# Tuning an antibody Fv against a Prevotella integrase-like domain

The target is a phage integrase SAM-like domain-containing protein from Prevotella. Its binding site spans a set of strands, nearby loops and a bit of helix, and is rich in lysine and arginine.

Target sequence: MSTTFKAVVYAHHKKADGTYNVKIRVTHNRQRRHIATNIFVTKEELTRGLKIKSAKVNDLLKKEITKYQEITATIPTAKASCMGVAEVVEYISNYERTHSVFNLDFIEFSRQITDEYIKAGRVGTAKSYECTIKALVRWLKREHLYINEIMVQFLTDFYLWINFYLCGIKHN

Starting Fv: VH: QITLKESGPTLVKPTQTLTLTCTFSGFSLTTEGVGISWIRQPPGKALEWLALIYYNDAKYNNPSLKSRLTVTKDTSKNQVVLTMTNMDPVDTATYYCARLNEGDLLDYWGQGTLVTVSS VL: DIQMTQSPSSLSTSVGDRVTITCRASQGVDNELAWYQQKPGKAPKLLIYEAKILQSGVASRFSGSGSGTDFTFTISSLQPEDVATYFCQQDDVLPWTFGQGTKLEIK

Computed backbone of the complex, before any changes:
Amino acid sequence: MSTTFKAVVYAHHKKADGTYNVKIRVTHNRQRRHIATNIFVTKEELTRGLKIKSAKVNDLLKKEITKYQEITATIPTAKASCMGVAEVVEYISNYERTHSVFNLDFIEFSRQITDEYIKAGRVGTAKSYECTIKALVRWLKREHLYINEIMVQFLTDFYLWINFYLCGIKHN
Amino acid sequence: QITLKESGPTLVKPTQTLTLTCTFSGFSLTTEGVGISWIRQPPGKALEWLALIYYNDAKYNNPSLKSRLTVTKDTSKNQVVLTMTNMDPVDTATYYCARLNEGDLLDYWGQGTLVTVSS
Amino acid sequence: DIQMTQSPSSLSTSVGDRVTITCRASQGVDNELAWYQQKPGKAPKLLIYEAKILQSGVASRFSGSGSGTDFTFTISSLQPEDVATYFCQQDDVLPWTFGQGTKLEIK
């Protein structure tokens, strides 16, 4: 069982500015579905038969297809054989979203949310969030925390530390 | 159930214009990516792709016949019309319409209609 | 335009035999090759697309292989209802083009 990917241009993908949107066609379990790309080609970059002739564009699409092949390879074979093409496309989309999110700085984002609460007049709530952020930064010993670092064990370790820290403060 | 049926004249004189209608059911030309293609087959010869039209009115004609072919659709009637000008005896063939699914596959075909071009 | 050449042009064989038909494209078409079955007086029926993928509802005795320019269609065990003409088609580049066909008969 294999999943295949191909860059395609269809006549109905022509935009108002005369360019064509390139789609990646996914074939899996005898079903086809398309993934939209942000790649657009001009008529000059296409043959009369709508085949992409630009080497630069084809190289970009090859890199995109390789990425999708690698993502799909992370699906266990037994599971993949039971999946429809829509589920494969959704898996790819979620994989990309997850990896996109791993760059989000949680501490920076949390401070932004705290500022929004202050602007809304919810000062007590904002102060509670500030205290939590301060404790987190003190424990981590750094001002950055990316969202992909926050797993159940991470939360458990922080919870145990803050209980110890608060208990130590009270004895003093 | 998906079906397609070609209708029109079975006998046409040289130089006349052929008009064929494809009437279909079981799907709509309003569905994104779906289209209709015309294909012909001269007696005892290979199939020849003629033209296509998509749900959004995007059209392509075989370059060898480009100026002779016009394809139009009426989505509300589930019909696609092929017009082919200046018919010649070499154009004698069985004419098919077929559905283009969302992946550009010709997955359902009409029964075909034989068009004979002679004096 | 891409020319599609089939071999053989006709074939006569026995029920239960393995049947092999080849198709050659005049230039590379990747895996964009379909196989059709056409019985006398009937429209073609799509059997295989992307060189090797069986269309829904098609019997498993039919198979396809190849890529680029050289493609093979196989019937693993010929059945009486398989008497037909078989066509290859490239759908990589417009205009789409078809092979001339292979007429399959039973001895």

Numbering runs sequentially along each chain, with binder residues marked VH or VL. At the start, acidic VL residues face the target's K6, R25, R32 and K51, while VH loops cover its Y10, A11 and H12 and also reach R32.

Every structure and outcome here is a model's prediction, not a lab result. Each mutant is compared with the baseline, the best design so far.

## 1. VL D30Q

Put simply, VL D30Q is predicted to make this binder stick less tightly. The aspartate in CDR-L1 forms a salt bridge with target K6. With neutral glutamine, the model cannot place the binder confidently, so the missing charge is a likely but unconfirmed cause.

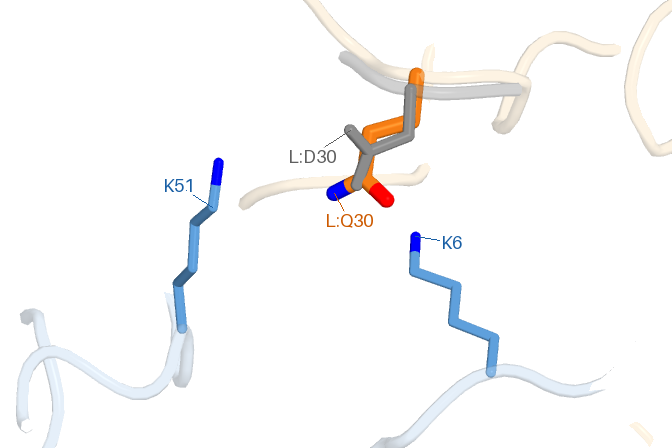
VL D30Q near target K6 and K51, with the old side chain gray, the new one orange and target residues blue. In every panel, a dashed line is a polar contact in that particular model; the discussion ignores those that don't recur across predictions.

## 2. VL L94F

The computed binding call for VL L94F is a loss. This CDR-L3 leucine rests against target G49, and their backbones share a hydrogen bond. The mutant yields no reliable pose, perhaps because a rigid ring is too bulky where two backbones come so close.

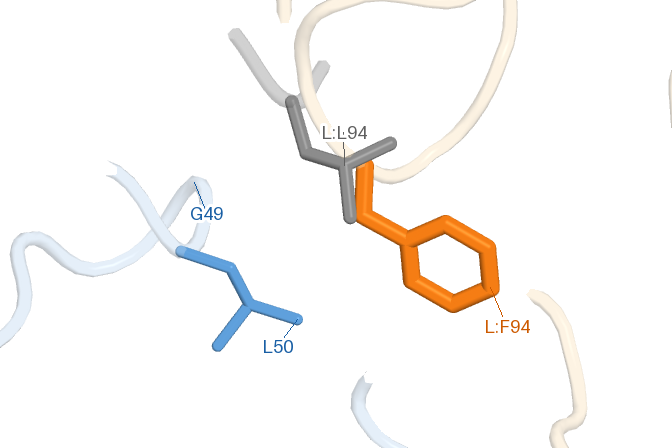
VL L94F beside target G49 and L50.

## 3. VH G103Q

Predicted consequence of VH G103Q: weakened binding. The glycine in CDR-H3 hydrogen-bonds to target R32 through its backbone. Glutamine leaves the docking uncertain, which suggests that the loop needs glycine's flexibility or has no room for a side chain.

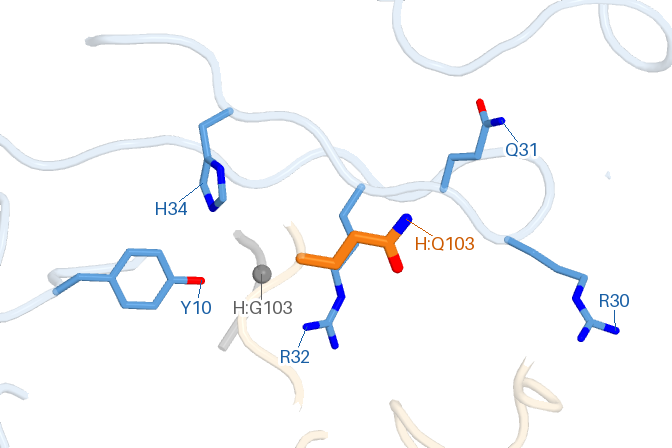
VH G103Q among target Y10, R30, Q31, R32 and H34.

## 4. VH D104M

In short, VH D104M loosens the predicted grip. This CDR-H3 aspartate lies against target Y10. Methionine often pairs well with aromatic rings, yet here no dependable arrangement emerges. A long, nonpolar side chain may simply fit this spot poorly.

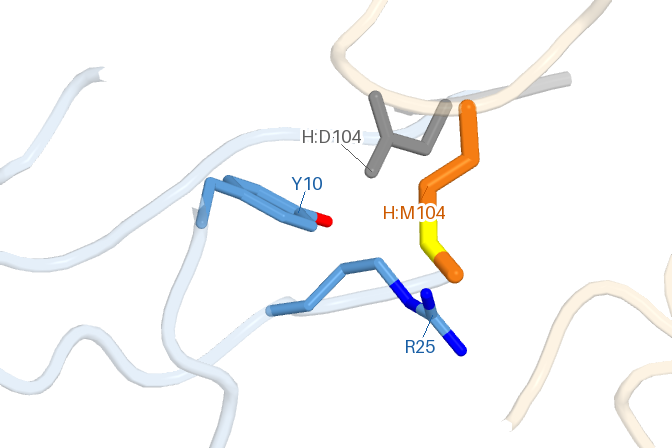
VH D104M with target Y10 and R25.

## 5. VL L54D

The modelled binding call for VL L54D is a gain. The CDR-L2 leucine only grazes target R30, whereas aspartate forms a salt bridge with it. That new charge pair plausibly outweighs the loss of packing between VH P63 and target R48. The mutation joins the baseline.

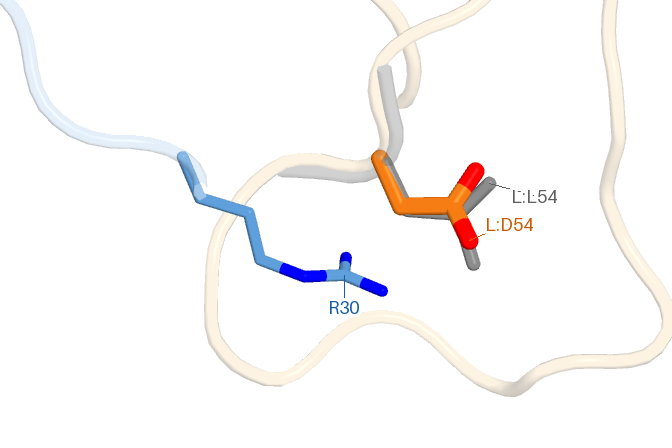
VL L54D next to target R30.

## 6. VH Y60V

Expected consequence of VH Y60V: strengthened binding. The CDR-H2 tyrosine hydrogen-bonds to the backbone of target R48, while valine just brushes target A11. Elsewhere, VL V93 picks up packing against target K51.

The contacts do not fully explain why giving up a hydrogen bond helps, though a smaller residue may let the surfaces settle together. This mutation is carried forward alongside VL L54D.

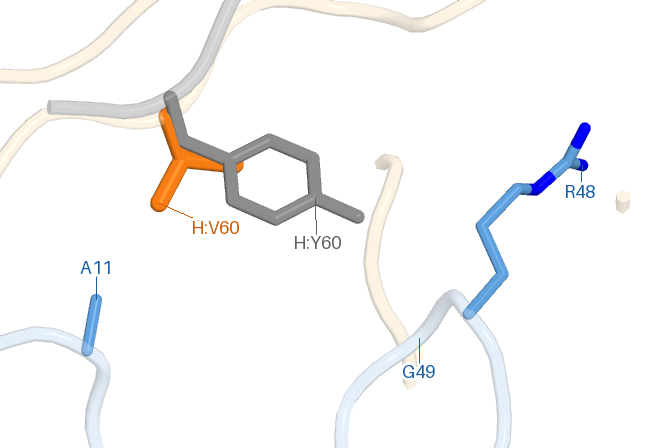
VH Y60V with target A11, R48 and G49.

## 7. VH A58V

Put simply, VH A58V makes the modelled binder hold less tightly. Alanine and valine both sit against target A11 and H12 from this CDR-H2 position, but nearby VH N56 loses its packing on H12. The extra bulk may nudge the loop off the helix, and a salt bridge gained between VL E32 and target K6 does not compensate.

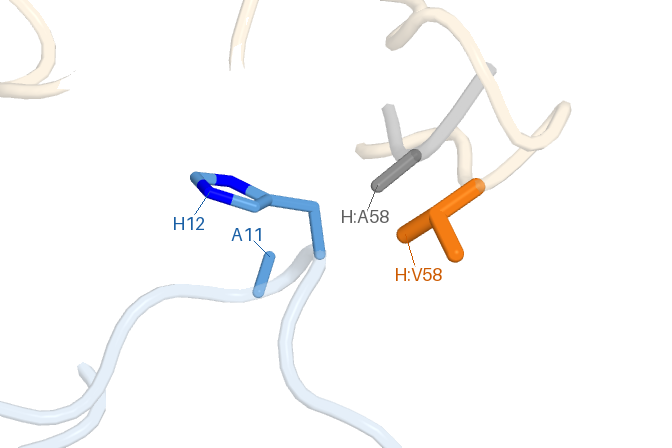
VH A58V against target A11 and H12.

## 8. VL D92W

For VL D92W, the predicted binding call is a loss. The CDR-L3 aspartate forms salt bridges with both target K6 and K51. Tryptophan still leans on K51 and makes a backbone hydrogen bond to it, but cannot pair with either charge.

VL N31 and VL E32 pick up target K6, while VL L94 loses its hold on target G49 and VL E50 its hydrogen bond to target T4. Both charge and size probably matter.

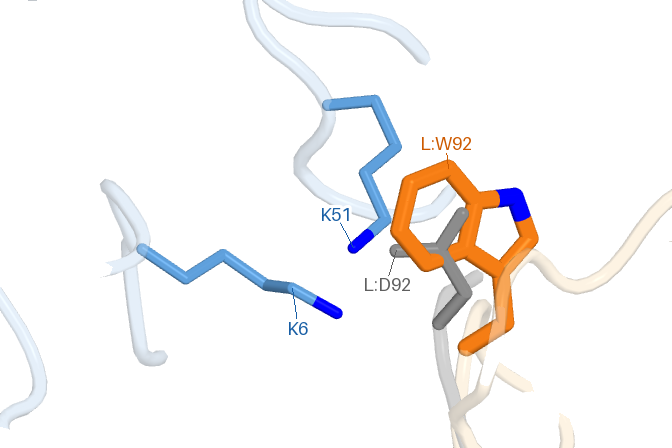
VL D92W with target K6 and K51.

## 9. VL D30W

Computed consequence of VL D30W: greatly weakened binding. The salt bridge to target K6 gives way to a glancing touch on target K51, and VL D92 and VL L94 lose packing on target K51 and L50, respectively. Both glutamine and tryptophan fall short here, which points to the value of the negative charge.

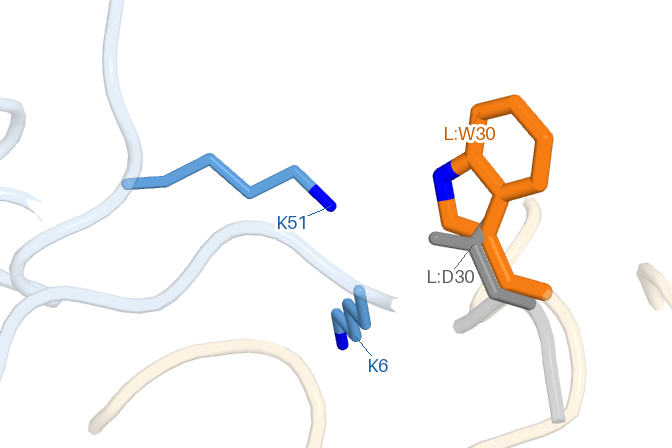
VL D30W near target K6 and K51.

## 10. VH A58E

In plain terms, VH A58E is predicted to make the binder stick far less tightly. Glutamate keeps the contacts with target A11 and H12 and reaches target K14, but forms no salt bridge. Elsewhere, VL D92 loses packing on target K51. As with valine, size may be the trouble, compounded by the cost of shielding a charge from water.

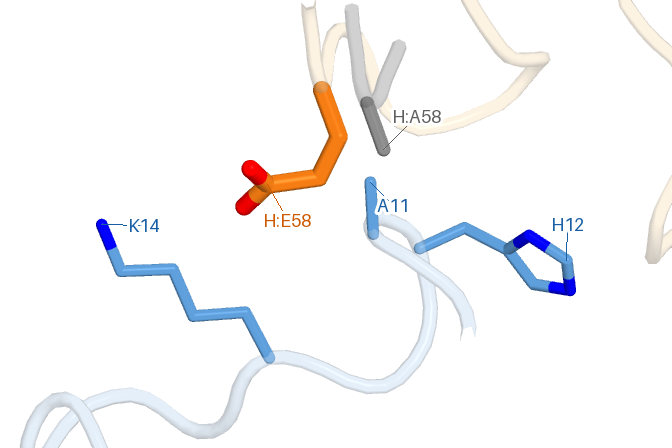
VH A58E beside target A11, H12 and K14.

## 11. VH L105T

The computed binding call for VH L105T is a large loss. This CDR-H3 leucine presses against target R32, and with threonine the model finds no convincing pose. Arginine offers a long stem for packing, which a short, polar residue probably covers poorly.

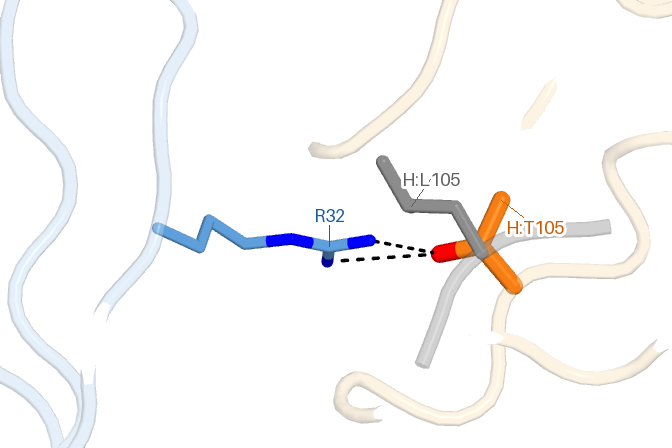
VH L105T next to target R32.

## 12. VH V60L

Predicted consequence of VH V60L: weakened binding. Leucine makes firm contact with target A11, which valine only skims, so more contact is not always better. Valine outranks both leucine and tyrosine, suggesting that a compact side chain suits this position.

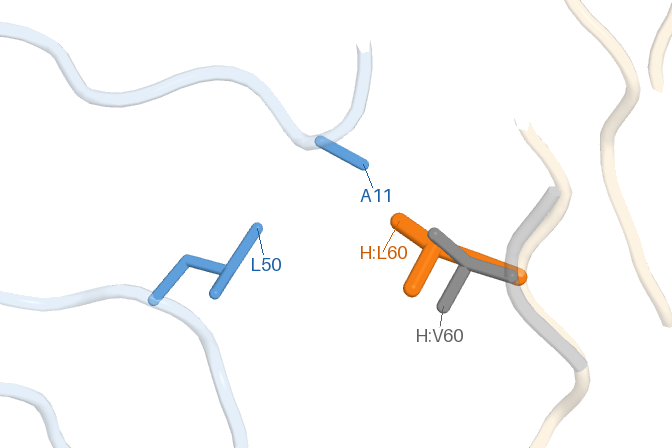
VH V60L with target A11 and L50.

## 13. VL S56E

Put simply, VL S56E is expected to leave the binder sticking about as before. The CDR-L2 serine hardly reaches target R30, and glutamate finds no lasting partner. An added negative charge seems to do little unless it is placed to pair up. The baseline keeps serine.

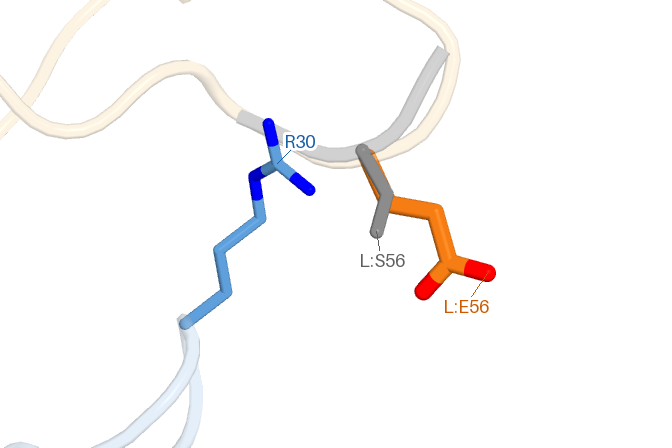
VL S56E near target R30.

## 14. VH D104N

The predicted binding call for VH D104N is a large gain. Asparagine lies against target Y10 just as aspartate does. The new contacts appear elsewhere: VH E32 forms a salt bridge with target K23, and VH Y54 gains packing on target A11.

Removing the charge while keeping the shape may make this residue easier to bury beside the ring, helping VH seat itself. The mutation enters the baseline.

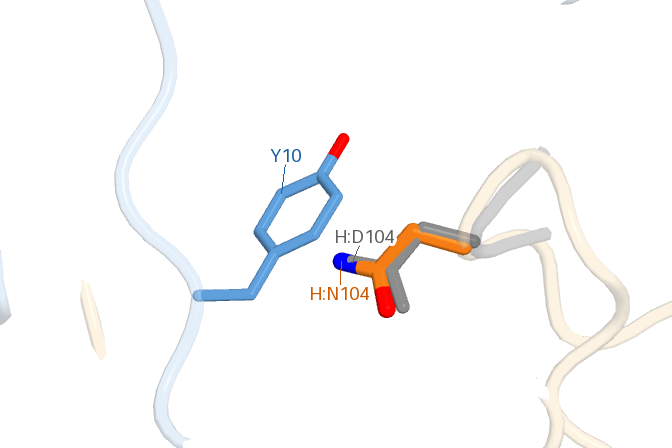
VH D104N against target Y10.

## 15. VH G33T

Modelled consequence of VH G33T: weakened binding. The CDR-H1 glycine lightly touches target H12, while threonine makes no consistent contact. Next door, VH E32 loses its salt bridge with target K23, so glycine may allow the loop shape that puts that glutamate in reach.

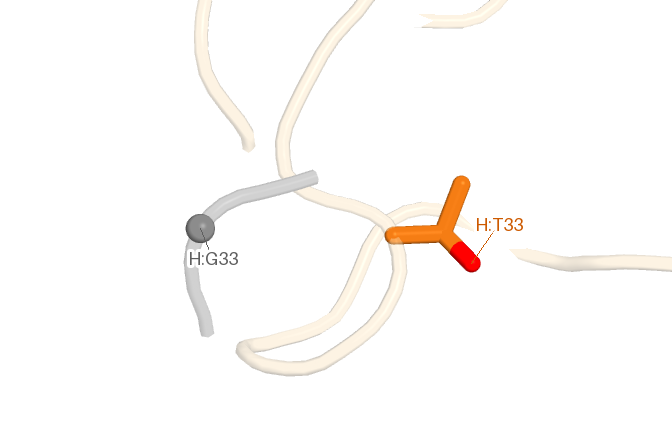
VH G33T, with the old binder laid onto the new pose and no target residue close enough to draw.

## 16. VL D92F

In short, VL D92F loosens the predicted hold. Like tryptophan, phenylalanine keeps packing on target K51 and makes a backbone hydrogen bond to it, but gives up the salt bridges to target K6 and K51. Again VL E32 picks up K6 and VL E50 loses target T4. An aromatic ring appears to be a poor trade for this aspartate.

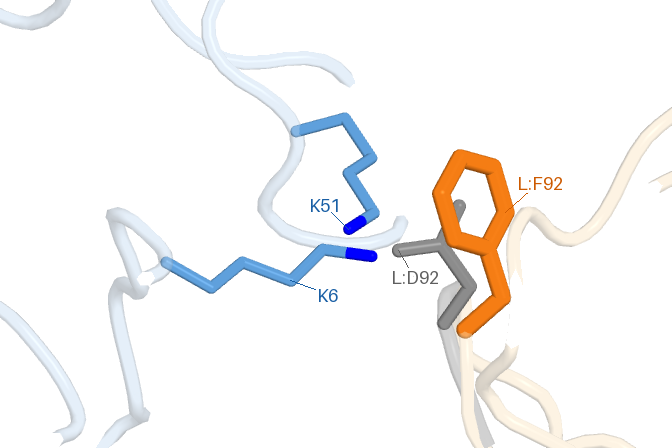
VL D92F with target K6 and K51.

## 17. VH N104T

The computed binding call for VH N104T is a large loss. Threonine still meets target Y10 and adds a hydrogen bond to target R32, but the contacts around that arginine reshuffle. VH G103 loses its backbone hydrogen bond and VL Y49 its packing, while VH E102 and VL E50 gain packing. Being small and neutral is apparently not enough, and threonine's branching may distort the loop.

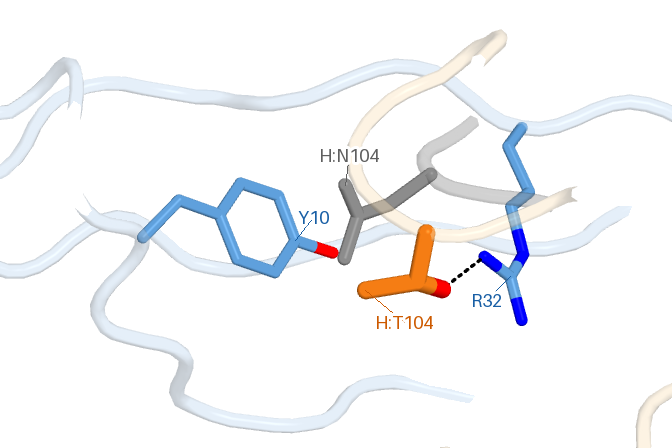
VH N104T with target Y10 and R32.

## The best design

The best design of the series is mutant 14, which carries VH Y60V/D104N and VL L54D. Its predicted binding is far better than that of the starting Fv, and its interface is modelled with confidence.

Final Fv: VH: QITLKESGPTLVKPTQTLTLTCTFSGFSLTTEGVGISWIRQPPGKALEWLALIYYNDAKVNNPSLKSRLTVTKDTSKNQVVLTMTNMDPVDTATYYCARLNEGNLLDYWGQGTLVTVSS VL: DIQMTQSPSSLSTSVGDRVTITCRASQGVDNELAWYQQKPGKAPKLLIYEAKIDQSGVASRFSGSGSGTDFTFTISSLQPEDVATYFCQQDDVLPWTFGQGTKLEIK

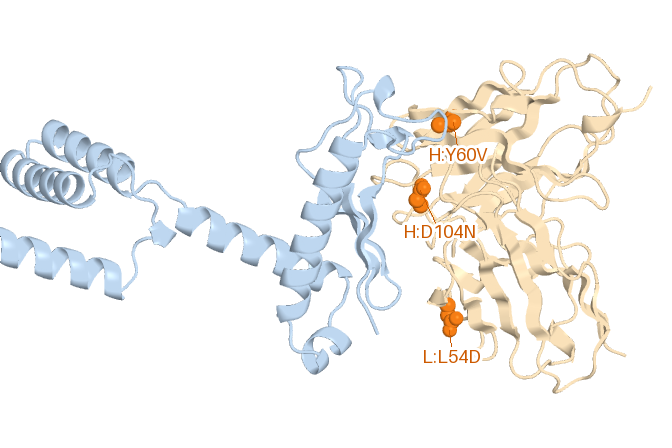
The final complex, with the target pale blue, the binder pale orange and the side chains that differ from the start as orange spheres.

## What this target wants

On VL, the predictions favor acidic side chains with specific partners: D30 with target K6, E32 with target R25, E50 with target R25 and R32, and D92 with target K6 and K51. Aspartate is also preferred at VL 54, although its contact with target R30 is a backbone hydrogen bond in the final model. Leucine suits VL 94, against target G49 and L50.

On VH, they favor a close fit. CDR-H3 does best with glycine at 103 and leucine at 105 against target R32, and a neutral asparagine at 104 against target Y10. VH Y54, Y55 and N56 cover the target's helix, with compact alanine and valine preferred at VH 58 and 60. Glycine at VH 33 appears to support the salt bridge from VH E32 to target K23.

The predictions argue against swapping paired aspartates for neutral or aromatic residues, adding bulk beside the helix or target G49, replacing either of those loop glycines, and putting threonine at VH 104 or 105. Even on this basic surface, negative charge seems to help only where it can reach a lysine or arginine in a suitable geometry.